# Mutating an antibody Fv against an Alicyclobacillus (2Fe-2S)-binding protein

The binder covered a surface made mostly of loops, with adjoining strands, on a (2Fe-2S)-binding protein from Alicyclobacillus. This surface mixed hydrophobic side chains with histidines and acidic residues.

Target sequence: MSWTKVASLSEVPVGAMKQVTIDDLDIAIYHTDQGFYATSDVCTHASAFLTDGKLVGCIVECPKHGGKFNVTNGEPTAFPCVIPVETFPIEMRNDEIWVEA

Starting Fv: VH: EVQLVESGGGLVQPGGSLRLSCAASGFKGRSPRHNWVRQAPGKGLEWVGQIIDQRRRSTTHYAESVKGRFTISRDDSKNSLYLQMNSLKTEDTAVYYCARDEVSSDPDYLYWGQGTTVTVSS VL: DIVMTQTPLSLSVTPGQPASISCKSSQSLSSEYGSSFLNWVLQKPGQSPQRLIYEASNRASGVPDRFSGSGSGTDFTLKISRVEAEDVGVYYCMQDLIGWTFGQGTKLEIK

Folding the sequences together gives this model.
């Protein structure tokens, strides 16, 4: 596990999300009004990227089947998703966004 | 030229074990969801189970008829899906298919292999 | 487990005529967002299965527009507006909400 710079702060304004890749991992980063969070970008219910969906507050909605996850902890919050997405540590460092994966 | 190729089928006695493989090639995107489906002679399609592979963790789900006897796994380095079948019964006789889709902007693709035949007989 | 029930189990259709297949699930397959976890799969004689319809009503790539799916909740229908000789095979509905479950299949033949 190591920390990687994945974006600058200006690339991900409040309310936005962005797909980043570390090695083979597709990771979603989210800039919420509560801060930054990171999860796997792959929906556990459908073969779809969460960053192609919608982010409302701390809830991301999968674009394919409408399943929802709380980005702060990866837990599903709306049927039909029942399997959590993996979360990753994320930090702001001098206007840079860093993720440990 | 996306391709899924099952192998490892054959004749086995009841109570025996067999390991099926599904080799994938030509896929451009990531495929986190992988399924096994079987079809007994003259019968309909029956789902066997799935693995959802998130690289650092995976979750498996099985049909009740095979739970505890069958195990699904993947090897990312070989782009291969496996079905370990233990305590085989005559009811497990079937053609076994692997199936997967791709995570991409085209979610309507569902790819199937050609199938491999398992015969459980004394 | 979700149970999928198809009717009829067999169809014999004159070419050019319509066909309709019903699928009922033991529990709702529709999300509160309008998505439906219902697929239609065709297995032609001697071939591997292929998906025709996903999310109840969306045609998979390359599927002719004479195929259409409809329904929500627990009741779904596949229609073929004009059956052609190449449409012979077995049609399955399949839920993908919790694992997969197939219906019994509907065999379509040309008379």
């Amino acid at each position: 596990m190591s920390w990687t710079k994945v974006a600058s702060l200006s690339e991900v304004p409040v309310g936005a999300m962005k797909q980043v890749t570390i090695d083979d991992l597709d990771i979603a980063i989210y800039h919420t009004d509560q801060g930054f969070y990171a999860t796997s970008d792959v929906c556990t219910h459908a073969s779809a990227f969460l960053t192609d969906g919608k982010l409302v507050g701390c809830i991301v909605e999968c674009p394919k089947h409408g399943g929802k996850f709380n980005v702060t902890n990866g837990e599903p919050t709306a049927f039909p998703c029942v399997i959590p997405v993996e979360t990753f540590p994320i930090e702001m460092r001098n206007d840079e966004i860093w993720v440990e994966a | 030229e996306v391709q899924l190729v099952e192998s490892g089928g054959g004749l086995v006695q009841p109570g025996g074990s067999l390991r099926l493989s599904c080799a994938a090639s030509g896929f451009k995107g990531r495929s986190p969801r992988h399924n096994w489906v079987r079809q007994a002679p003259g019968k309909g399609l029956e789902w066997v189970g799935q693995i959802i592979d998130q690289r650092r963790r995976s979750t498996t789900h099985y049909a009740e008829s095979v739970k505890g006897r069958f195990t699904i796994s993947r090897d990312d380095s070989k782009n291969s899906l496996y079905l370990q079948m233990n305590s085989l019964k005559t009811e497990d006789t079937a053609v076994y298919y692997c199936a997967r889709d791709e995570v991409s902007s085209d979610p309507d693709y569902l790819y199937w292999g050609q199938g491999t035949t398992v015969t459980v007989s004394s | 487990d979700i149970v999928m029930t198809q009717t009829p189990l067999s169809l014999s259709v004159t070419p050019g005529q319509p066909a309709s297949i019903s699928c009922k699930s033991s529990q709702s397959l529709s999300s509160e967002y309008g998505s439906s976890f219902l697929n239609w799969v065709l297995q032609k004689p001697g071939q591997s299965p292929q998906r025709l319809i996903y999310e109840a009503s969306n045609r998979a790539s390359g599927v002719p527009d004479r195929f259409s799916g409809s329904g929500s909740g627990t009741d779904f229908t596949l229609k073929i507006s004009r059956v052609e000789a190449e449409d012979v095979g077995v049609y399955y509905c399949m839920q993908d909400l919790i694992g997969w479950t197939f219906g019994q299949g509907t065999k379509l033949e040309i008379k």

HC and LC mark the binder's heavy and light chains, and residues without a prefix belong to the target. Numbering is sequential along each chain. Each variant was made from, and compared with, the best design so far, called the template. All structures and binding effects were computed rather than measured, and may be mistaken.

## HC I52V, HC R55K and LC A56G

With these mutations, the predicted association with the target improved, and the variant became the template. The smaller HC V52 kept I83 but lost T44. HC K55 lay against L25, as the arginine had, and added a backbone hydrogen bond to E86. LC position 56 made no lasting contact in either form, while LC E55 newly met K64. No single mutation could be credited.

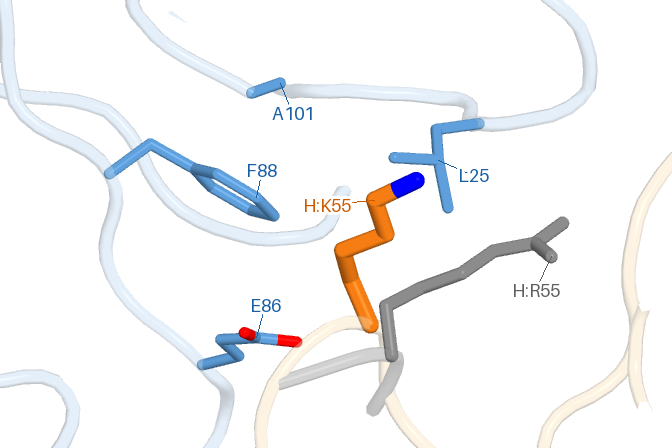
HC R55K near L25 and E86, with the old binder overlaid on the new pose, the old side chain gray, the new orange and target residues blue. Each close-up shows one of several predicted models, with close polar atoms joined by dashes; the text follows the consensus of the predictions, so the two can differ.

## HC R30G and HC P32S

When this pair was applied, predicted binding went down, and the template stayed. HC R30 had rested on D24 and shared a backbone hydrogen bond with it, whereas glycine only grazed it. HC S32 lost the proline's contact with V42. Although HC S31 picked up S40 and V42, the substitutions may have made the loop too flexible.

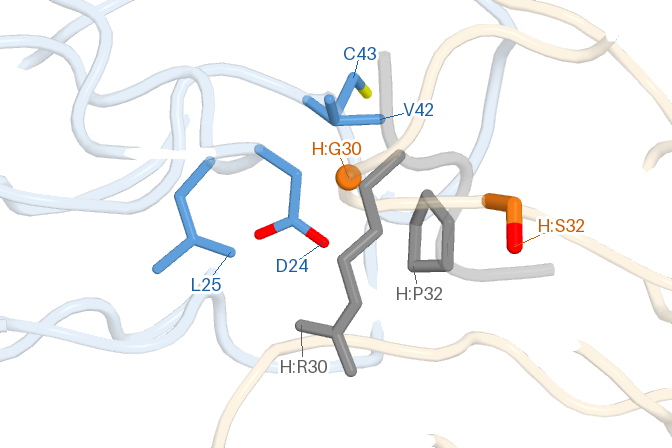
HC R30G and HC P32S beside D24 and V42.

## HC D108Q, LC S31I and LC L97I

This variant was predicted to bind about as well as the template and was not kept. Both isoleucines settled against F79 and P80, where their predecessors had made little target contact, and HC Q108 pressed more closely on S47. These gains may have been offset as LC Y33 lost E61 and G66, and HC R33 lost its hydrogen bond to A46.

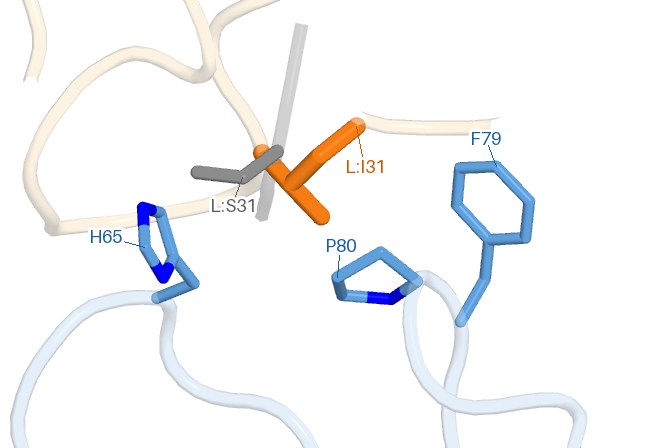
LC S31I with H65, F79 and P80.

## HC R30F and HC S105N

Once these mutations were made, modeled recognition of the target deteriorated, so neither was retained. HC F30 lay against V42 instead of D24, and HC N105 lost the serine's hydrogen bond to D52. The added hydrophobic contact apparently did not make up for the polar ones.

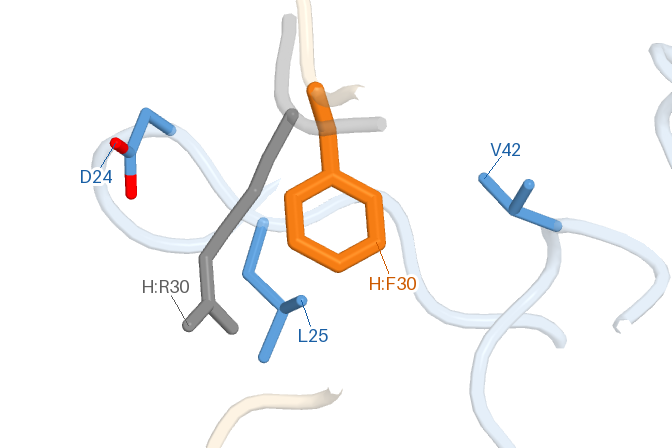
HC R30F near D24, L25 and V42.

## HC E102G, HC S105G and LC E32R

For this combination, the model expected binding to fall, and the template stood. HC position 102 only brushed S47 either way, but HC G105 gave up the bond to D52. LC R32 reached the backbone of G66, which the glutamate had hardly met, yet brought its positive charge near K68. Repulsion, the missing hydroxyl or a looser loop could each have contributed.

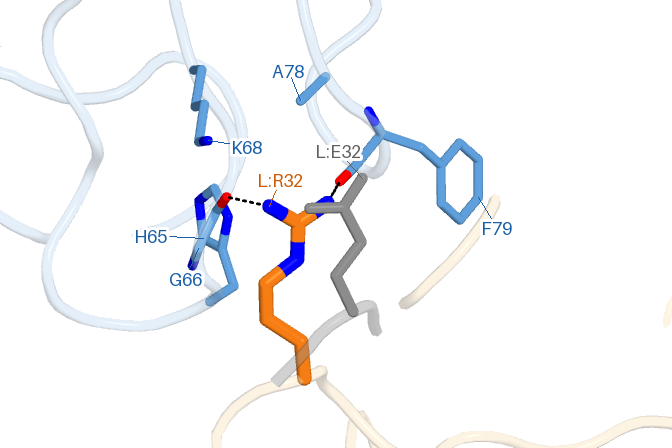
LC E32R near H65, G66 and K68.

## HC R33I and HC R56H

Modeling suggested that, with these mutations, the binder gained affinity, and both were carried forward. HC R33 had hydrogen-bonded to S47 and the backbone of C43 and A46. Isoleucine instead nestled against H45 and A46, while HC S31 took over the bond to S47. HC H56 lost the arginine's contact with M1 but added hydrogen bonding to E86. A compact nonpolar residue may have suited the H45 loop, though its effect was not isolated.

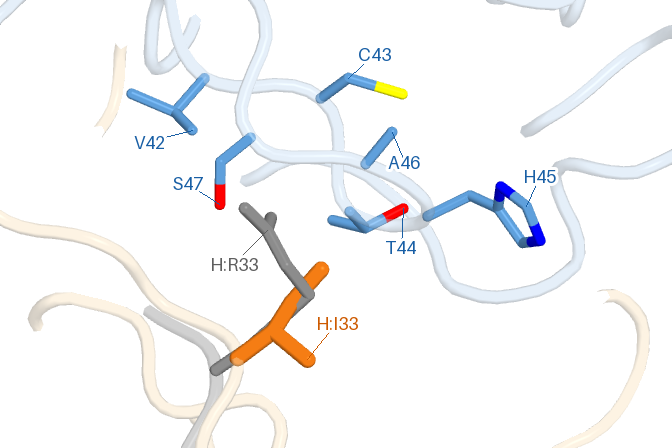
HC R33I against the target loop from V42 to S47.

## HC S31E, HC R57K and HC T59G

With these changes, the computed association deteriorated sharply, and they were dropped. HC E31 lost the serine's bond to S47, and HC G59 kept little of the threonine's packing against I83. HC K57 moved closer to E86, but HC Q54 lost its bond to P84. Glutamate may have been too long for its site and glycine too small, and a new salt bridge from HC R30 to D26 did not compensate.

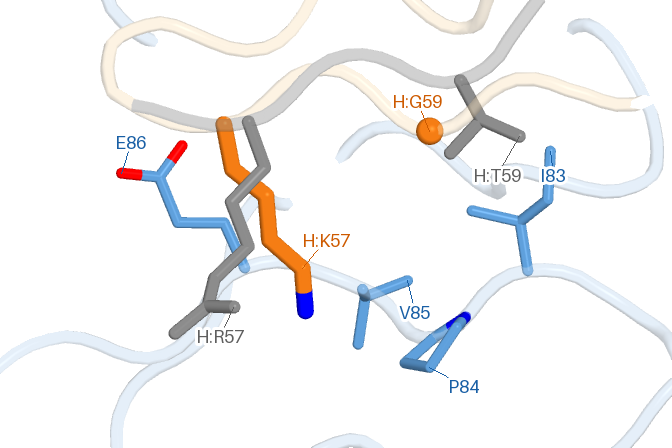
HC R57K and HC T59G along the target stretch from I83 to E86.

## HC H34T, HC K55R and LC Y33F

When this set was applied, predicted binding went down steeply, leaving the template unchanged. The variant could not be placed reliably on the target, so its contacts offered no explanation. Previously, LC Y33 had hydrogen-bonded to E61 and C62, HC K55 had met L25 and E86, and HC H34 had made no lasting contact.

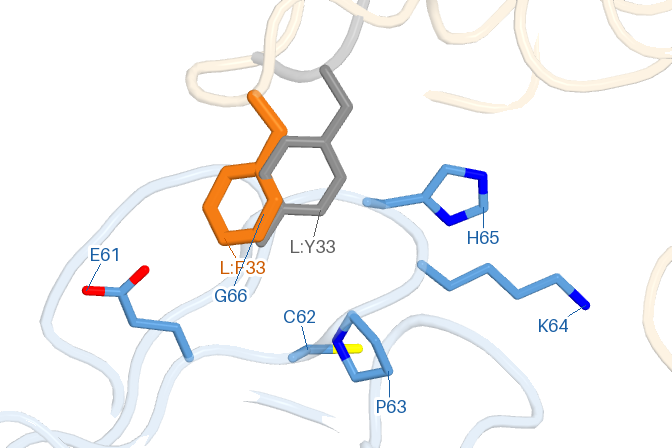
LC Y33F with target residues E61 to G66.

## HC S31Y, HC V52Q, HC K55F and LC L97F

This variant was predicted to bind far worse and was discarded. In the template, HC S31 had contacted S47, HC V52 had met T44 and I83, HC K55 had met L25 and E86, and LC L97 had met H45 and F79. Bulkier replacements might have crowded the interface, but no dependable pose emerged to show it.

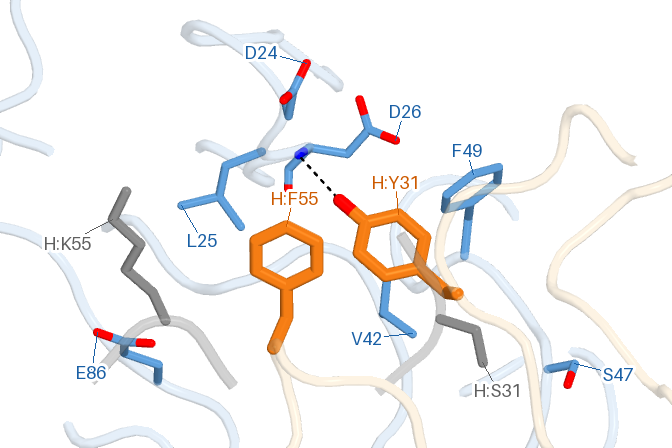
HC S31Y and HC K55F with L25, V42, S47 and E86.

## HC G29H, LC Y33M and LC S35D

Once these mutations were made, predicted recognition improved, giving a new template. Where glycine had made no stable contact, HC H29 hydrogen-bonded to D26 and leaned on F49, a pairing suited to a polar ring. LC M33 kept only G66 from the tyrosine's broad footprint, and LC position 35 remained in faint contact with H65. The histidine was a plausible, though unproven, source of the gain.

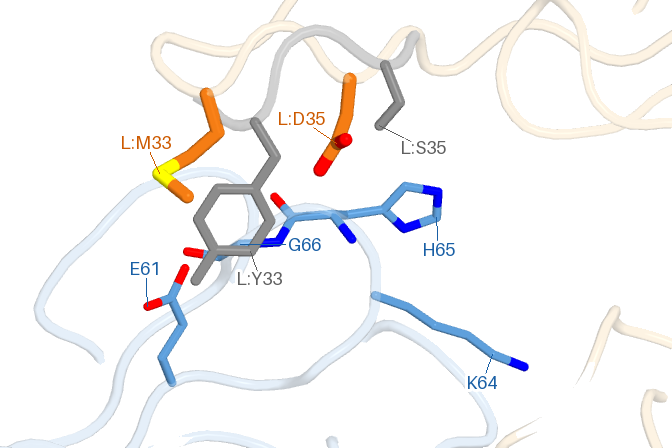
LC Y33M and LC S35D near E61, H65 and G66, with the old binder overlaid on the new pose.

## HC V52S and HC T59W

For this pair, the model expected binding to fall a long way, and it was rejected. HC V52 had covered T44 and I83, whereas serine scarcely reached I83. HC W59 extended the threonine's I83 contact to P84, and elsewhere HC H29 lost its bond to D26. Lost nonpolar packing, or a shift forced by the large indole, could have been responsible.

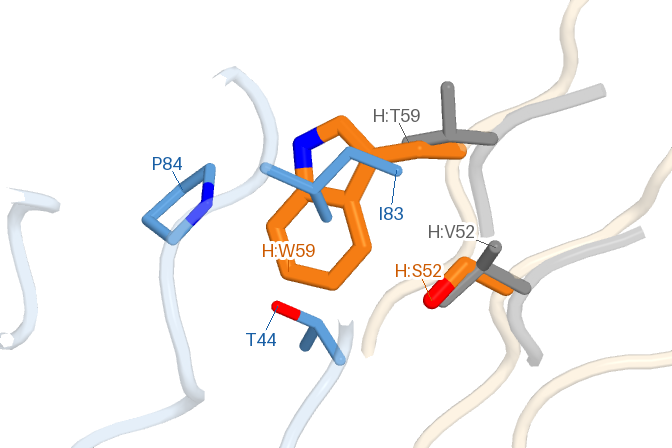
HC T59W and HC V52S around T44, I83 and P84.

## HC P32S, HC D108G and LC L97I

Modeling suggested that the binder retained its affinity with these mutations, and the template was kept. HC S32 loosened the contact with V42, HC G108 lost a salt bridge to K64, and LC I97 met H45 and F79 as leucine had. LC D35 gained a bond to H65. Either the lost contacts mattered little or the effects canceled.

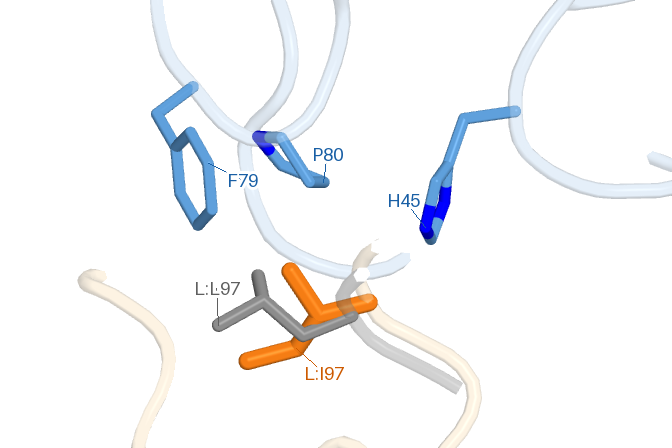
LC L97I beside H45, F79 and P80.

## HC Q54L, HC K55R and HC H56R

With these substitutions, the predicted association deteriorated, and none was kept. HC Q54 had hydrogen-bonded to the backbone of P84 and E86, which a leucine side chain cannot do. Both arginines formed salt bridges with E86 in place of the earlier hydrogen bonds. Close fit along this stretch seemed to matter more than charge pairing.

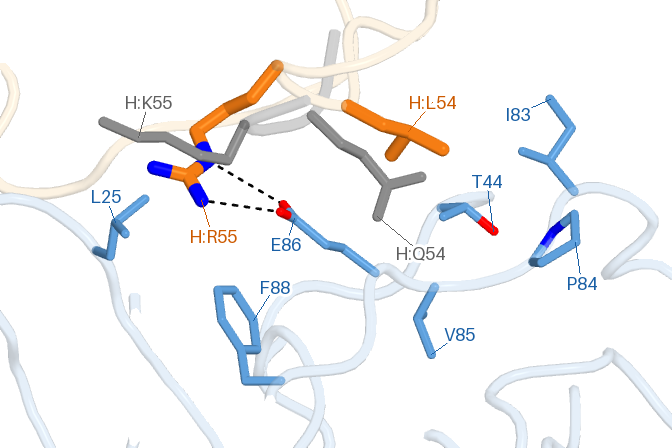
HC Q54L and HC K55R near L25, P84 and E86.

## HC S31D, LC E32S, LC M33L and LC N58K

When these mutations were applied, predicted binding went up, and the variant became the template. HC D31 preserved the bond to S47. LC L33 added H65 to the methionine's G66 contact, LC S32 newly skimmed both, and LC D35 gained a hydrogen bond to H65. LC position 58 stayed out of contact. A snugger fit around H65 may have explained the gain.

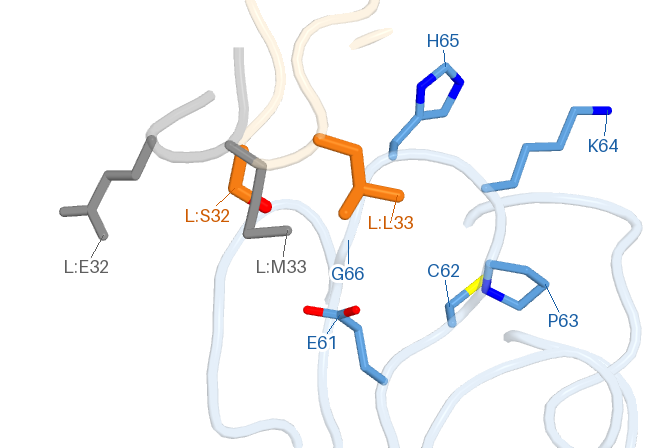
LC M33L and LC E32S beside the target stretch from E61 to G66.

## HC R30V, LC L33H and LC F37L

Once these changes were made, modeled recognition deteriorated, and the template stayed. LC H33 kept H65 and G66 and added a bond to E61. However, LC L37 lost the phenylalanine's contacts with H45 and P80, HC V30 largely withdrew from D24, and LC D35 lost its bond to H65. Those losses probably outweighed the gain.

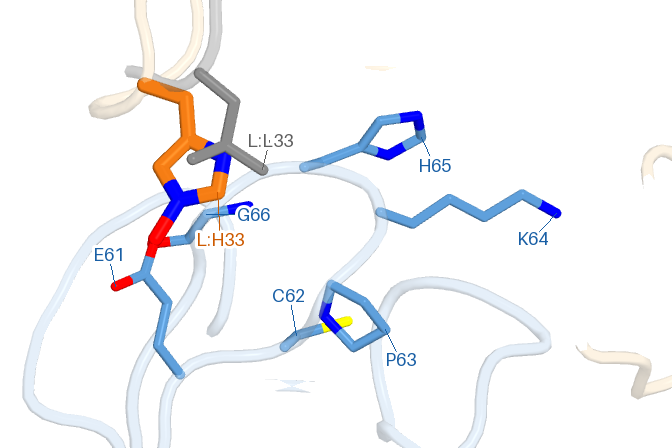
LC L33H with E61, H65 and G66.

## LC S31W and LC L33Y

This variant was predicted to bind worse and was set aside. LC S31 and LC L33 had both rested against H65, but neither aromatic replacement held any target contact. The bonds from LC D35 to H65 and LC D96 to H45 also disappeared, suggesting that the combined bulk displaced the light chain.

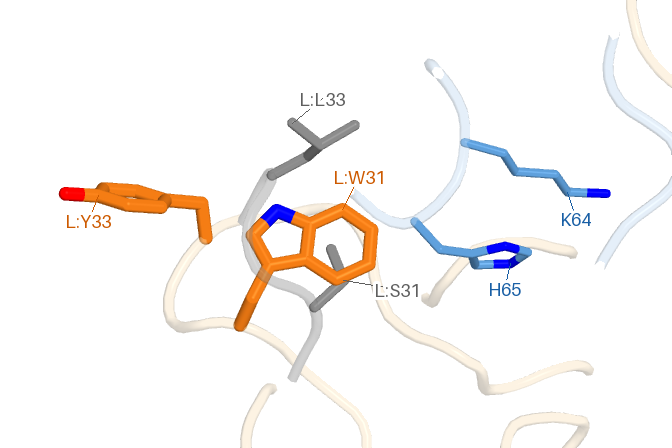
LC L33Y and LC S31W near K64 and H65, with the old binder overlaid on the new pose.

## HC I33F, LC D35S and LC S36N

For these mutations, the model expected binding to fall, and they were not adopted. HC F33 kept the isoleucine's contacts and added S47. LC S35 bonded to the K64 backbone instead of H65, while LC position 36 still only grazed H65. LC E55 also lost H65 and LC D96 lost H45, so a looser hold on these histidines was a possible cause.

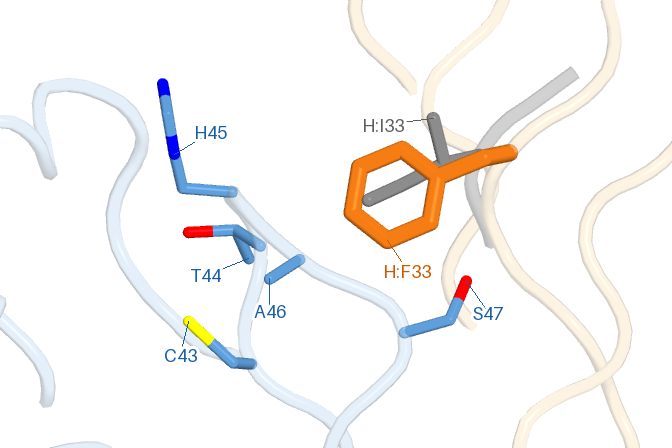
HC I33F against T44, H45, A46 and S47.

## The resulting design

The best design overall was predicted to bind far better than the start, and its interface was modeled with confidence. Its HC carried G29H, S31D, R33I, I52V, R55K and R56H, and its LC carried E32S, Y33L, S35D, A56G and N58K.

Final Fv: VH: EVQLVESGGGLVQPGGSLRLSCAASGFKHRDPIHNWVRQAPGKGLEWVGQIVDQKHRSTTHYAESVKGRFTISRDDSKNSLYLQMNSLKTEDTAVYYCARDEVSSDPDYLYWGQGTTVTVSS VL: DIVMTQTPLSLSVTPGQPASISCKSSQSLSSSLGDSFLNWVLQKPGQSPQRLIYEGSKRASGVPDRFSGSGSGTDFTLKISRVEAEDVGVYYCMQDLIGWTFGQGTKLEIK

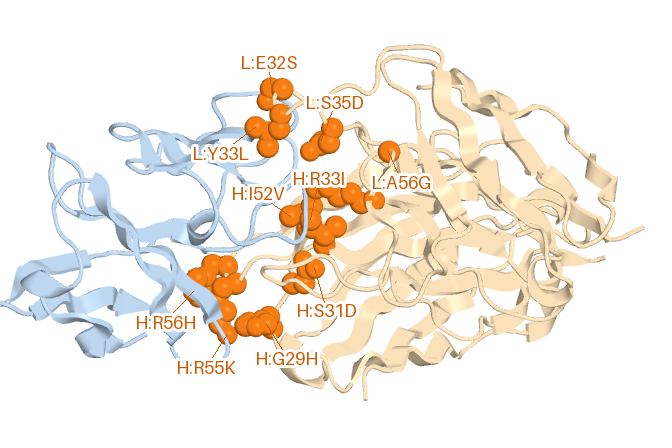
The final complex, with the target pale blue, the binder pale orange and side chains that differ from the start as orange spheres.

## What the predictions favored

Because mutations came in groups, these preferences were inferences. Around V42 to F49, the predictions favored compact nonpolar residues such as HC I33 and HC V103, with a short polar residue at HC 31 for S47. Nearby, HC H29 bridged D26 and F49, HC R30 covered D24, and HC S105 offered a hydroxyl to D52.

Along I83 to E86, they favored modest branched side chains at HC 52 and HC 59, with hydrogen bonding from HC Q54, HC K55 and HC H56. Around H45, H65, F79 and P80, they favored aliphatic residues at LC 33 and LC 97, aspartate at LC 35 and an aromatic ring at LC 37.

The changes to avoid, judging by the variants predicted to bind worse, were replacing HC R30 or HC S105, placing large aromatics at position 31 of either chain, making HC 52 polar, greatly resizing HC T59, and trading the hydrogen bonds around E86 for salt bridges.